# A helical minibinder against AhpD

A tyrosine on one of the helices of the bacterial alkyl hydroperoxide reductase AhpD marks the site studied here, with methionines, an alanine-rich helix and an arginine-bearing loop nearby. All structures and outcomes below were computed, and no affinity measurement supports them.

Target sequence: MNIDSIRERLPDTAKDIRLNLGNVSRSEHLSERQLWGTLVATALAVRCPELAAAIDAEAAEHLSEADLQLAKSVATTMAMNNVYYRFVHLLGKPEYSQLPARLRMQALGGPEEGKLDRELWALAVSAVNGCGMCVQAHEAVLAAGGVSSLQIQDAVRIAATVSAAATALTSCAASPSTN

Starting binder: NNYMIIMILIDFYLYQLIDLLEEAKDEEKKKKYEKKRKKFQKLAKEAMKSGDLQQLVKKILKIDKEQ

In silico complex, binder last:
Amino acid sequence: MNIDSIRERLPDTAKDIRLNLGNVSRSEHLSERQLWGTLVATALAVRCPELAAAIDAEAAEHLSEADLQLAKSVATTMAMNNVYYRFVHLLGKPEYSQLPARLRMQALGGPEEGKLDRELWALAVSAVNGCGMCVQAHEAVLAAGGVSSLQIQDAVRIAATVSAAATALTSCAASPSTN
Amino acid sequence: NNYMIIMILIDFYLYQLIDLLEEAKDEEKKKKYEKKRKKFQKLAKEAMKSGDLQQLVKKILKIDKEQ
């Protein structure tokens, strides 16, 4: 089970996404850990089990089990944060932005080693979930840490392609054959 | 809209130190986390007052390297 098996299932109405999926693992600017962690985290964020299973299986050839689980922890934590901070932003009242969130987010923290990779994964998940304030917060840390706009663009290109693939697979699944 | 971003970063990094303090079981770890928390609290106050996002993120990265 791999990304190519997903590509083969996409209908001709999603030809562009099939082609874009062919390119997601070929980044000029991302390290292997950045690339595959982004794929794993965004595949979880789009909530498409078939897509996530294919990506996880292929990612296991490129990531340690610890990094695989860490990317998933980041995606899970950001699923929570993206809801909360969109609420704060959309409401726009100062009293809510001044209140402590009182949410545990320890997957975002941890050792200095690998911090920027976790920030990149978190940014990509935040793009999937549409939390602009979280995207901006993670980008600020990434830029200050020396991660280039080209690296960030590649991660978001992955997020966009994974999201579209999930939509395309859902449209295929909407017409199951019953005997 | 630096202030909302600054608030988010404070939530991501300062309040997690409070959780670490509550979980620490030895006095050396408690002292380390408390020192880091005090640095972050001062930084958070300065960032909320100034709106200087770039200074905040540079200091977040510097504090993380002090491990």
């Amino acid at each position: 089970m791999n990304i190519d098996s997903i590509r083969e299932r996409l209908p001709d109405t999603a030809k562009d996404i099939r082609l874009n999926l062919g390119n997601v693992s070929r980044s000029e600017h991302l390290s292997e850990r950045q690339l595959w962690g982004t794929l794993v985290a965004t595949a979880l964020a789009v909530r498409c089990p078939e897509l996530a299973a294919a990506i996880d299986a292929e990612a296991a050839e490129h990531l340690s089990e610890a990094d695989l689980q860490l990317a998933k922890s980041v995606a899970t934590t950001m699923a929570m944060n993206n809801v909360y901070y969109r609420f704060v932003h959309l409401l726009g009242k100062p009293e809510y932005s001044q209140l402590p969130a009182r949410l545990r987010m320890q997957a975002l923290g941890g050792p200095e080693e690998g911090k920027l990779d976790r920030e990149l994964w978190a940014l990509a998940v935040s793009a999937v979930n549409g939390c602009g304030m979280c995207v901006q917060a993670h980008e600020a840390v990434l830029a200050a840490g020396g991660v280039s706009s080209l690296q960030i663009q590649d991660a978001v290109r992955i997020a966009a392609t994974v999201s579209a693939a999930a939509t395309a697979l859902t449209s295929c699944a909407a017409s199951p054959s019953t005997n | 809209n630096n202030y909302m971003i600054i608030m988010i970063l404070i939530d991501f990094y300062l309040y997690q130190l409070i959780d670490l303090l509550e979980e620490a079981k030895d006095e050396e770890k408690k002292k380390k986390y408390e020192k880091k928390r005090k640095k972050f609290q001062k930084l958070a106050k300065e960032a909320m007052k100034s709106g200087d996002l770039q200074q905040l993120v540079k200091k977040i990265l510097k504090i993380d390297k002090e491990q």

The binder had 67 residues, so every higher residue number belongs to the target. Its first helix laid Met4, Ile5, Ile8, Leu9 and Phe12 along the site, with Asp11 hydrogen-bonded to the target's Tyr85. Its third helix covered Ala140, Val141 and Ala144. Each design was made by editing the template, the best binder up to that point, and was compared with it.

## The first helix along Tyr85 and Ala137

The first design was N1L+I5N+D19E. Asn1 had grazed His89 and Met133, Ile5 had rested on Gln136 and Ala137, and Asp19 had lain against Gln106 and formed a salt bridge with Arg104. Predicted affinity fell sharply, and no reliable binding pose emerged. A polar amide in place of the packed Ile5 was a plausible cause, though the edits could not be separated.

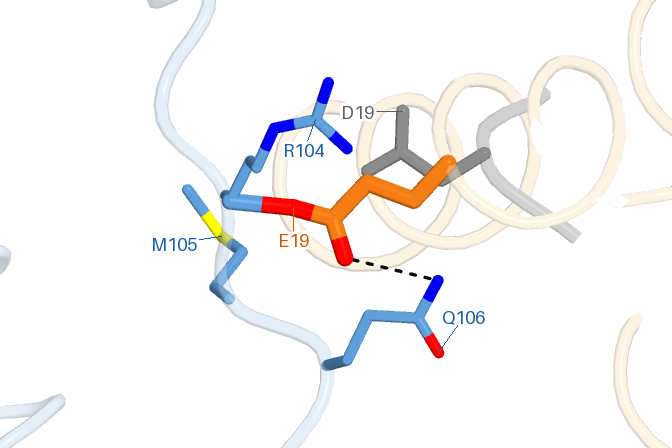
D19E beside target Arg104, Met105 and Gln106, with the old side chain gray, the new one orange and target residues blue. In every panel, a dashed line is a polar contact in that particular model; only those that persist from model to model count as bonds in the text.

D11F+F12I replaced Tyr85's hydrogen-bond partner and the phenylalanine nestled among Asn81, Tyr85, Met105, Leu108 and His138. The calculation strongly disfavored the pair. Phe11 turned toward Gln98, Leu99 and Pro100, while Ile12 reached only Tyr85 and Met105. The lost hydrogen bond and an underfilled pocket probably both counted.

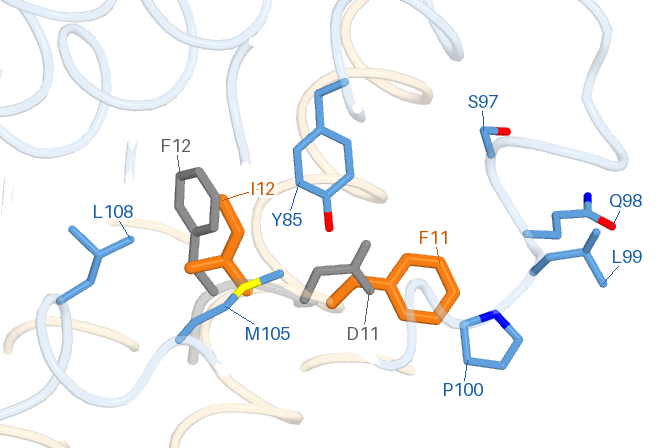
F12I and D11F near target Tyr85, Leu99, Pro100 and Met105.

In I8R+Y13K+Y15L, Ile8 had packed on Tyr85, Met133 and Ala137, Tyr13 had leaned on Lys115 and hydrogen-bonded to Glu119, and Tyr15 had only brushed Pro100. The combination was predicted to weaken binding. Arg8 gained a hydrogen bond to His138 and Leu15 met Met105, but Lys13 sat near the like-charged Lys115. That repulsion, or a charge in the largely nonpolar surroundings of position 8, may have outweighed the gains.

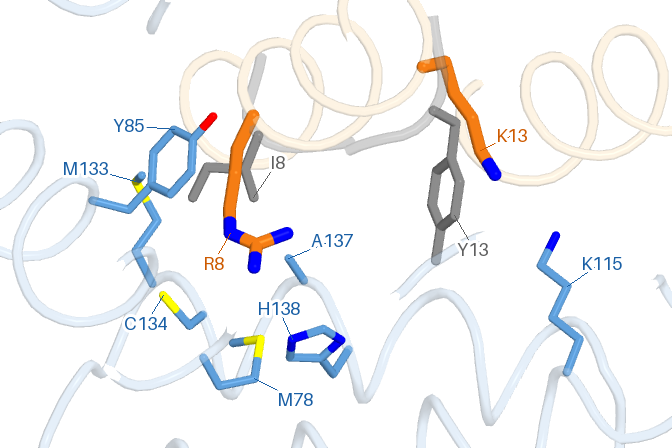
I8R and Y13K with target Tyr85, Lys115, Met133 and His138.

D11N+L61I altered the aspartate at Tyr85 and a third-helix leucine lying on Lys115 and Ala144. Predicted affinity fell. Asn11 made no hydrogen bond to Tyr85, and Ile61 only skimmed Val141 and Ala144. A neutral amide is a weaker acceptor than a carboxylate and isoleucine branches closer to the backbone, so either modest change could have loosened the fit.

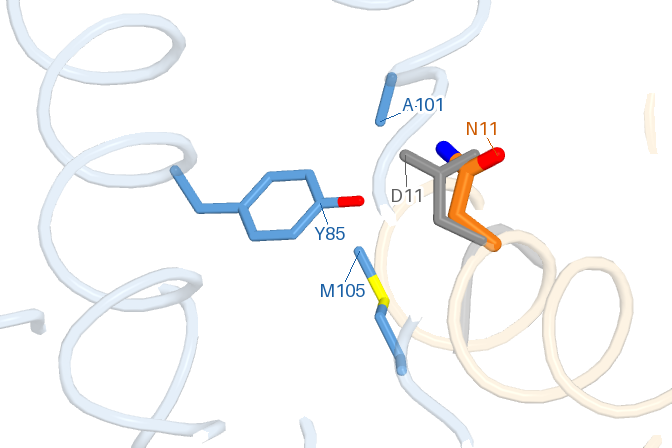
D11N near target Tyr85, Ala101 and Met105.

Next, L9D+Y13I exchanged the leucine on Ala137 and the tyrosine at Lys115 and Glu119. This was predicted to be highly deleterious, and the binder could not be placed with confidence. Asp9 would have pressed a charge against a methyl group, and Ile13 had no hydroxyl to offer Glu119.

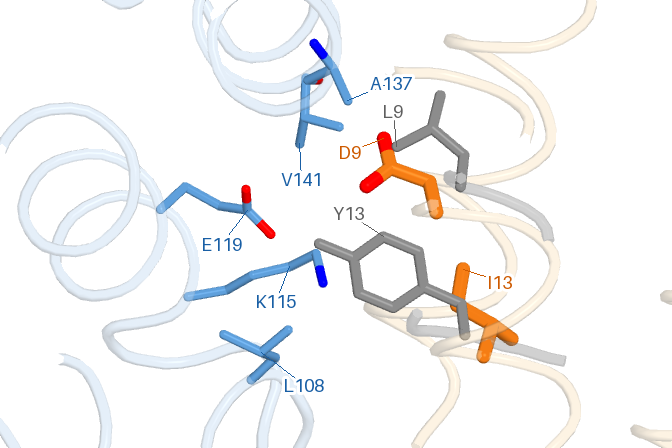
Y13I and L9D, superposed on the template's pose, near target Lys115, Glu119, Ala137 and Val141.

D11K+E23L+I60D reversed the charge facing Tyr85 and changed Glu23, in marginal contact with Gln106, and Ile60, which had no lasting target contact. The complex was predicted to be greatly destabilized, with no dependable pose. Lysine could not accept the tyrosine's hydrogen bond, and Asp60 might also have disturbed the binder's own packing.

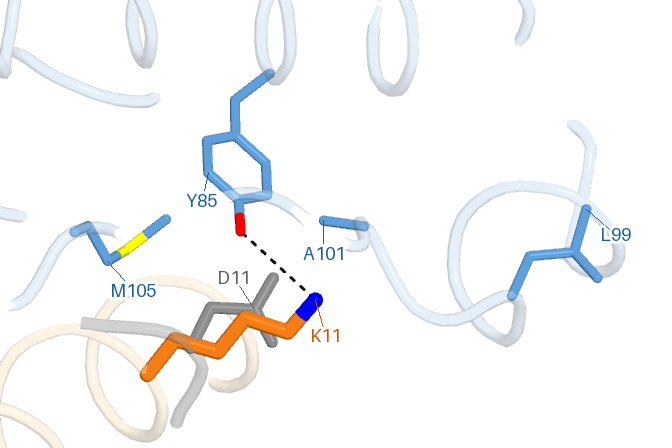
D11K beside target Tyr85, Leu99, Ala101 and Met105.

## The rim at Ala144 and the pocket at His138

E23Y+L61E edited the glutamate near Gln106 and the leucine on Lys115 and Ala144. The calculation disfavored it. Tyr23 hydrogen-bonded to Arg104, but Glu61 formed no salt bridge with Lys115 and hardly reached Ala144 and Gly145. Together with the earlier Ile61, this suggested that the position suited leucine's shape and nonpolar surface.

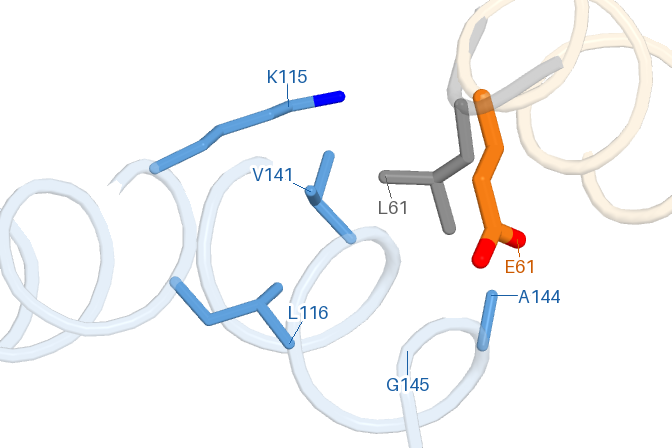
L61E with target Lys115, Val141, Ala144 and Gly145.

F12M+L20I changed the pocket phenylalanine and a leucine that just reached Gln106. The result was predicted to be about neutral, and the template stayed. Met12 held Tyr85, Met105 and His138, though not Asn81 or Leu108, and Ile20 remained peripheral. A long, flexible hydrophobic side chain could apparently stand in for the ring.

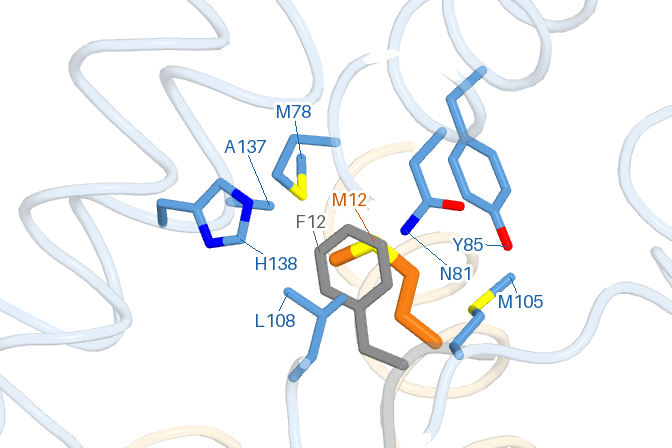
F12M among target Asn81, Tyr85, Met105, Leu108 and His138.

D11N+F12K again replaced both the aspartate bonded to Tyr85 and the phenylalanine beside it. Binding was predicted to weaken. Asn11 bonded to the backbone of Ser97 instead, and Lys12 kept Met105 but left the rest of the pocket for a salt bridge with Glu119. Met4, Ile8 and Tyr13 also lost packing. The new polar contacts seemed a poor trade for covering Tyr85.

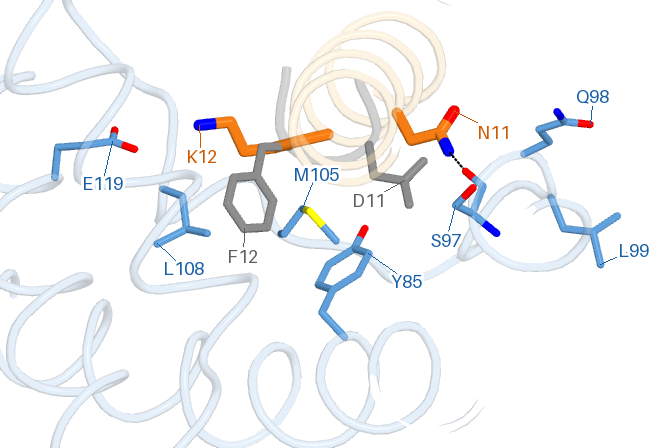
F12K and D11N near target Tyr85, Ser97, Met105 and Glu119.

## Around Lys115 and the Arg104 loop

L20F+D64S enlarged the leucine at the edge of Gln106 and removed an aspartate that had formed a salt bridge with Lys115. Predicted affinity rose, and this design became the template. Neither new residue held a steady target contact in this model, and Tyr13 lost its hydrogen bond to Glu119. The contacts did not explain the gain, although the salt bridge was evidently dispensable.

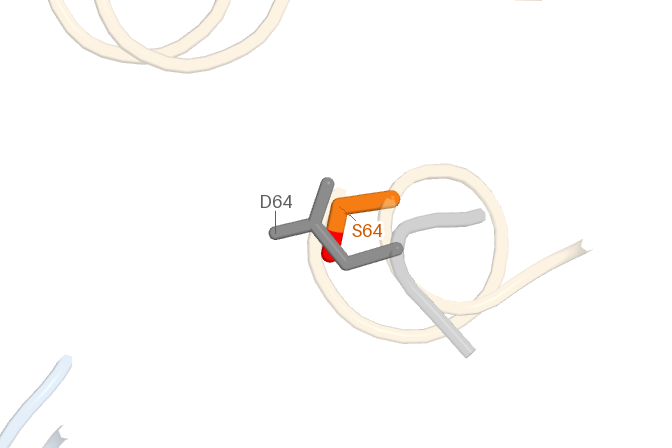
D64S, with the two binders superposed and no target residue near enough to draw.

D19G+Q54A followed. Asp19 had a salt bridge to Arg104 and, in this template, a hydrogen bond to Gln106, while Gln54 lightly touched Ala140, Ala143 and Ala144. The pair was predicted to be beneficial and was carried forward. Gly19 only grazed Gln106 and Ala54 made no stable contact, but Phe12 reached Met78 while leaving Met105, and Ile5 gained Met133. Smaller side chains may have let the binder settle differently, even as Met4 lost Val88 and Lys65 lost a salt bridge with Glu112.

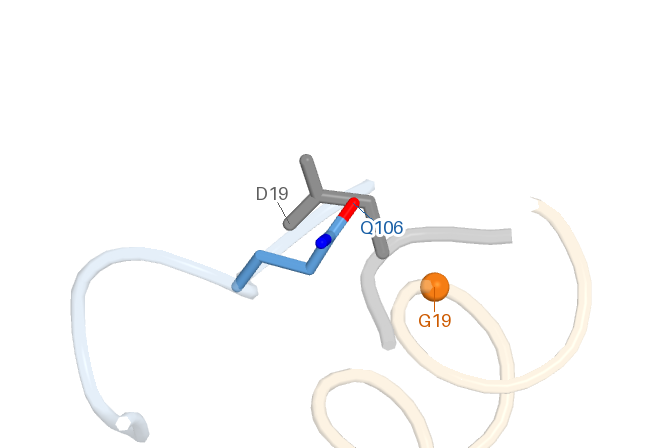
D19G beside target Gln106, with the two binders superposed.

D11P+E23Q replaced the aspartate at Tyr85 and Glu23, which by then formed a salt bridge with Arg104 and a hydrogen bond with Gln106. Predicted affinity dropped steeply, and no trustworthy pose was found. Proline likely distorted the helix as well as removing the side-chain acceptor, and glutamine lacked the charge to pair with Arg104.

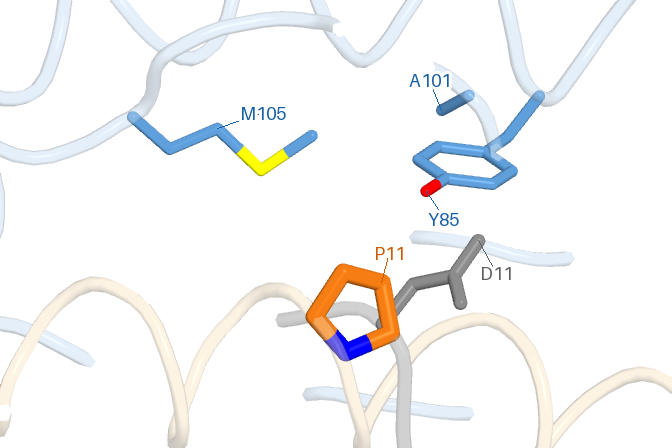
D11P near target Tyr85, Ala101 and Met105.

## The Ala140 surface and the Ala101 loop

In L9A+E23S+V57H, Leu9 had covered Ala137 and Val141, Glu23 had engaged Arg104 and Gln106, and Val57 had sat on Ala140, Val141 and Ala144. The edits were predicted to weaken binding greatly. Ala9 scarcely reached Ala137, Ser23 kept only the bond to Gln106, His57 missed Ala144, and Tyr13 lost Lys115 and Glu119. Lost packing, lost charge pairing and a bulky ring on a shallow surface could each have contributed.

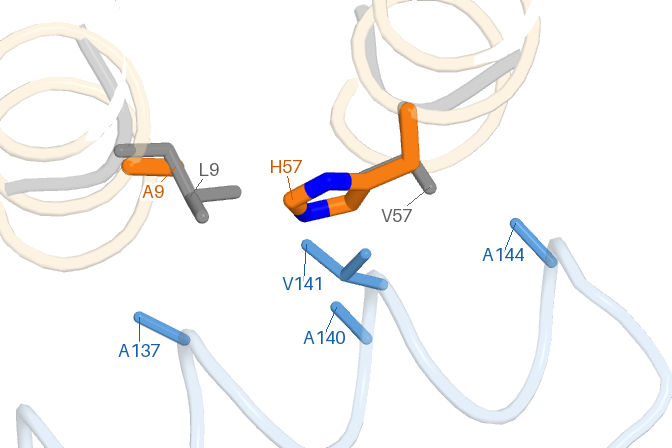
V57H and L9A against target Ala137, Ala140, Val141 and Ala144.

I5V+V57A+K62E shortened Ile5, which lay on Met133, Gln136 and Ala137, and Val57 on the Ala140 surface. It also reversed the charge of Lys62, which had no regular target contact. The calculation favored this design, making it the template. Val5 kept the same partners and Ala57 retained Ala140 and Val141. Phe12 gained Ala137 as Ile8 lost it, and Leu61 gained Lys115 and Val141. Less bulk may have allowed a closer approach, though no single edit could be credited.

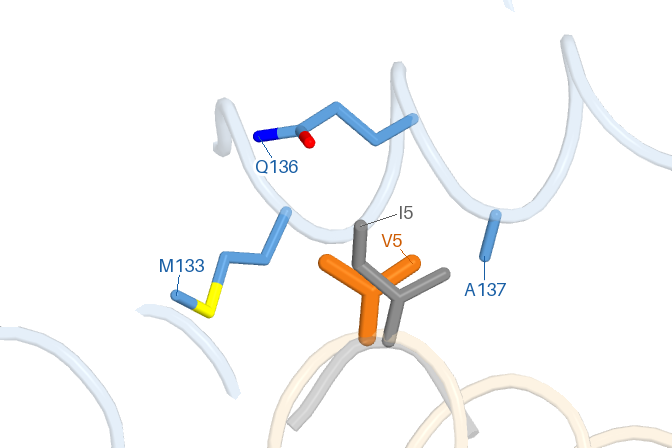
I5V against target Met133, Gln136 and Ala137.

Y15E+L21A changed Leu21, which made no consistent target contact, and Tyr15, which now packed along Ala101, Arg102, Leu103 and Met105 and hydrogen-bonded to the backbone of Ala101 and Arg102. A large destabilization of the complex was predicted, leaving no credible pose. Glutamate probably could replace neither the ring's packing nor its hydroxyl, and Ala21 may have weakened the binder's fold.

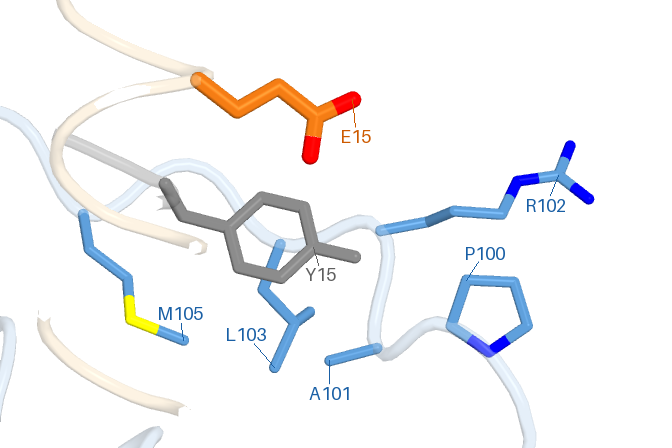
Y15E, superposed on the template's pose, along target Pro100, Ala101, Arg102, Leu103 and Met105.

F20L+A57L restored leucine where Phe20 had come to rest on Gln106 and Gly109, and enlarged the alanine on Ala140 and Val141. Predicted affinity fell. Leu20 made a backbone hydrogen bond to Gln106, Leu57 touched only Ala140, and Phe12 traded Met78 and Cys134 for Met105. As with histidine, extra bulk at position 57 may have held the helices off the target, although the loss of the Phe20 ring could also have mattered.

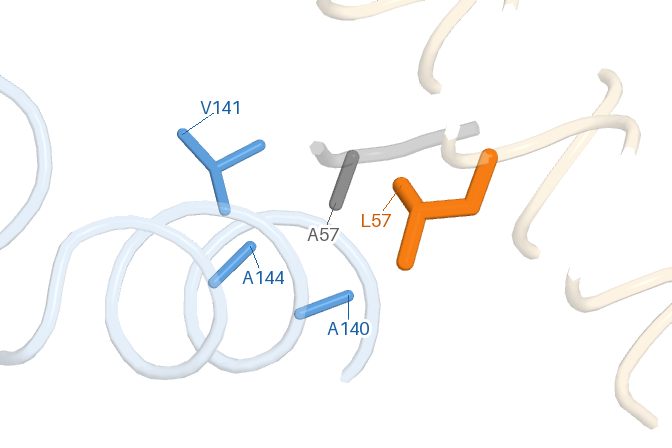
A57L facing target Ala140, Val141 and Ala144.

## The assembled interface

The best design overall carried I5V+D19G+L20F+Q54A+V57A+K62E+D64S. It was predicted to bind far more strongly than the starting binder, and its interface was modelled with confidence.

Final sequence: NNYMVIMILIDFYLYQLIGFLEEAKDEEKKKKYEKKRKKFQKLAKEAMKSGDLAQLAKKILEISKEQ

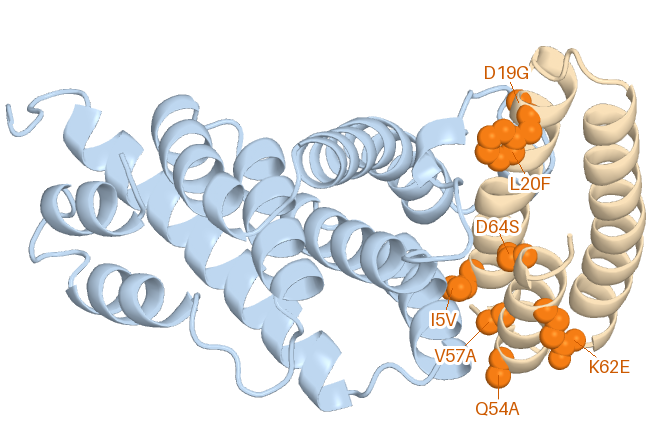
The final complex, with the target pale blue, the binder pale orange and side chains that differ from the start as orange spheres.

Because edits always came in groups, the preferences at single positions remained inferences. The predictions favored a hydrophobic face on the binder's first helix, with Met4, Val5, Ile8 and Leu9 covering the target's Val88, Met133, Ala137 and Val141. Position 12 suited a large nonpolar side chain between Tyr85 and His138, with methionine a tolerated alternative to phenylalanine. Every design that replaced Asp11, the partner of Tyr85, was disfavored.

Along the target's loop, the favored binder offered Tyr15 to the backbone of Ala101 and Arg102, Phe20 to Gln106 and Gly109, and Glu22 and Glu23 to Arg104. On the third helix, the predictions favored a small residue at position 57 against Ala140 and Val141, and leucine at 61. The original salt bridges from Asp19 and Asp64 were expendable. The calculations argued against polar or charged residues on the hydrophobic face, a positive charge beside Lys115, proline within the first helix, and bulk against the Ala140 surface.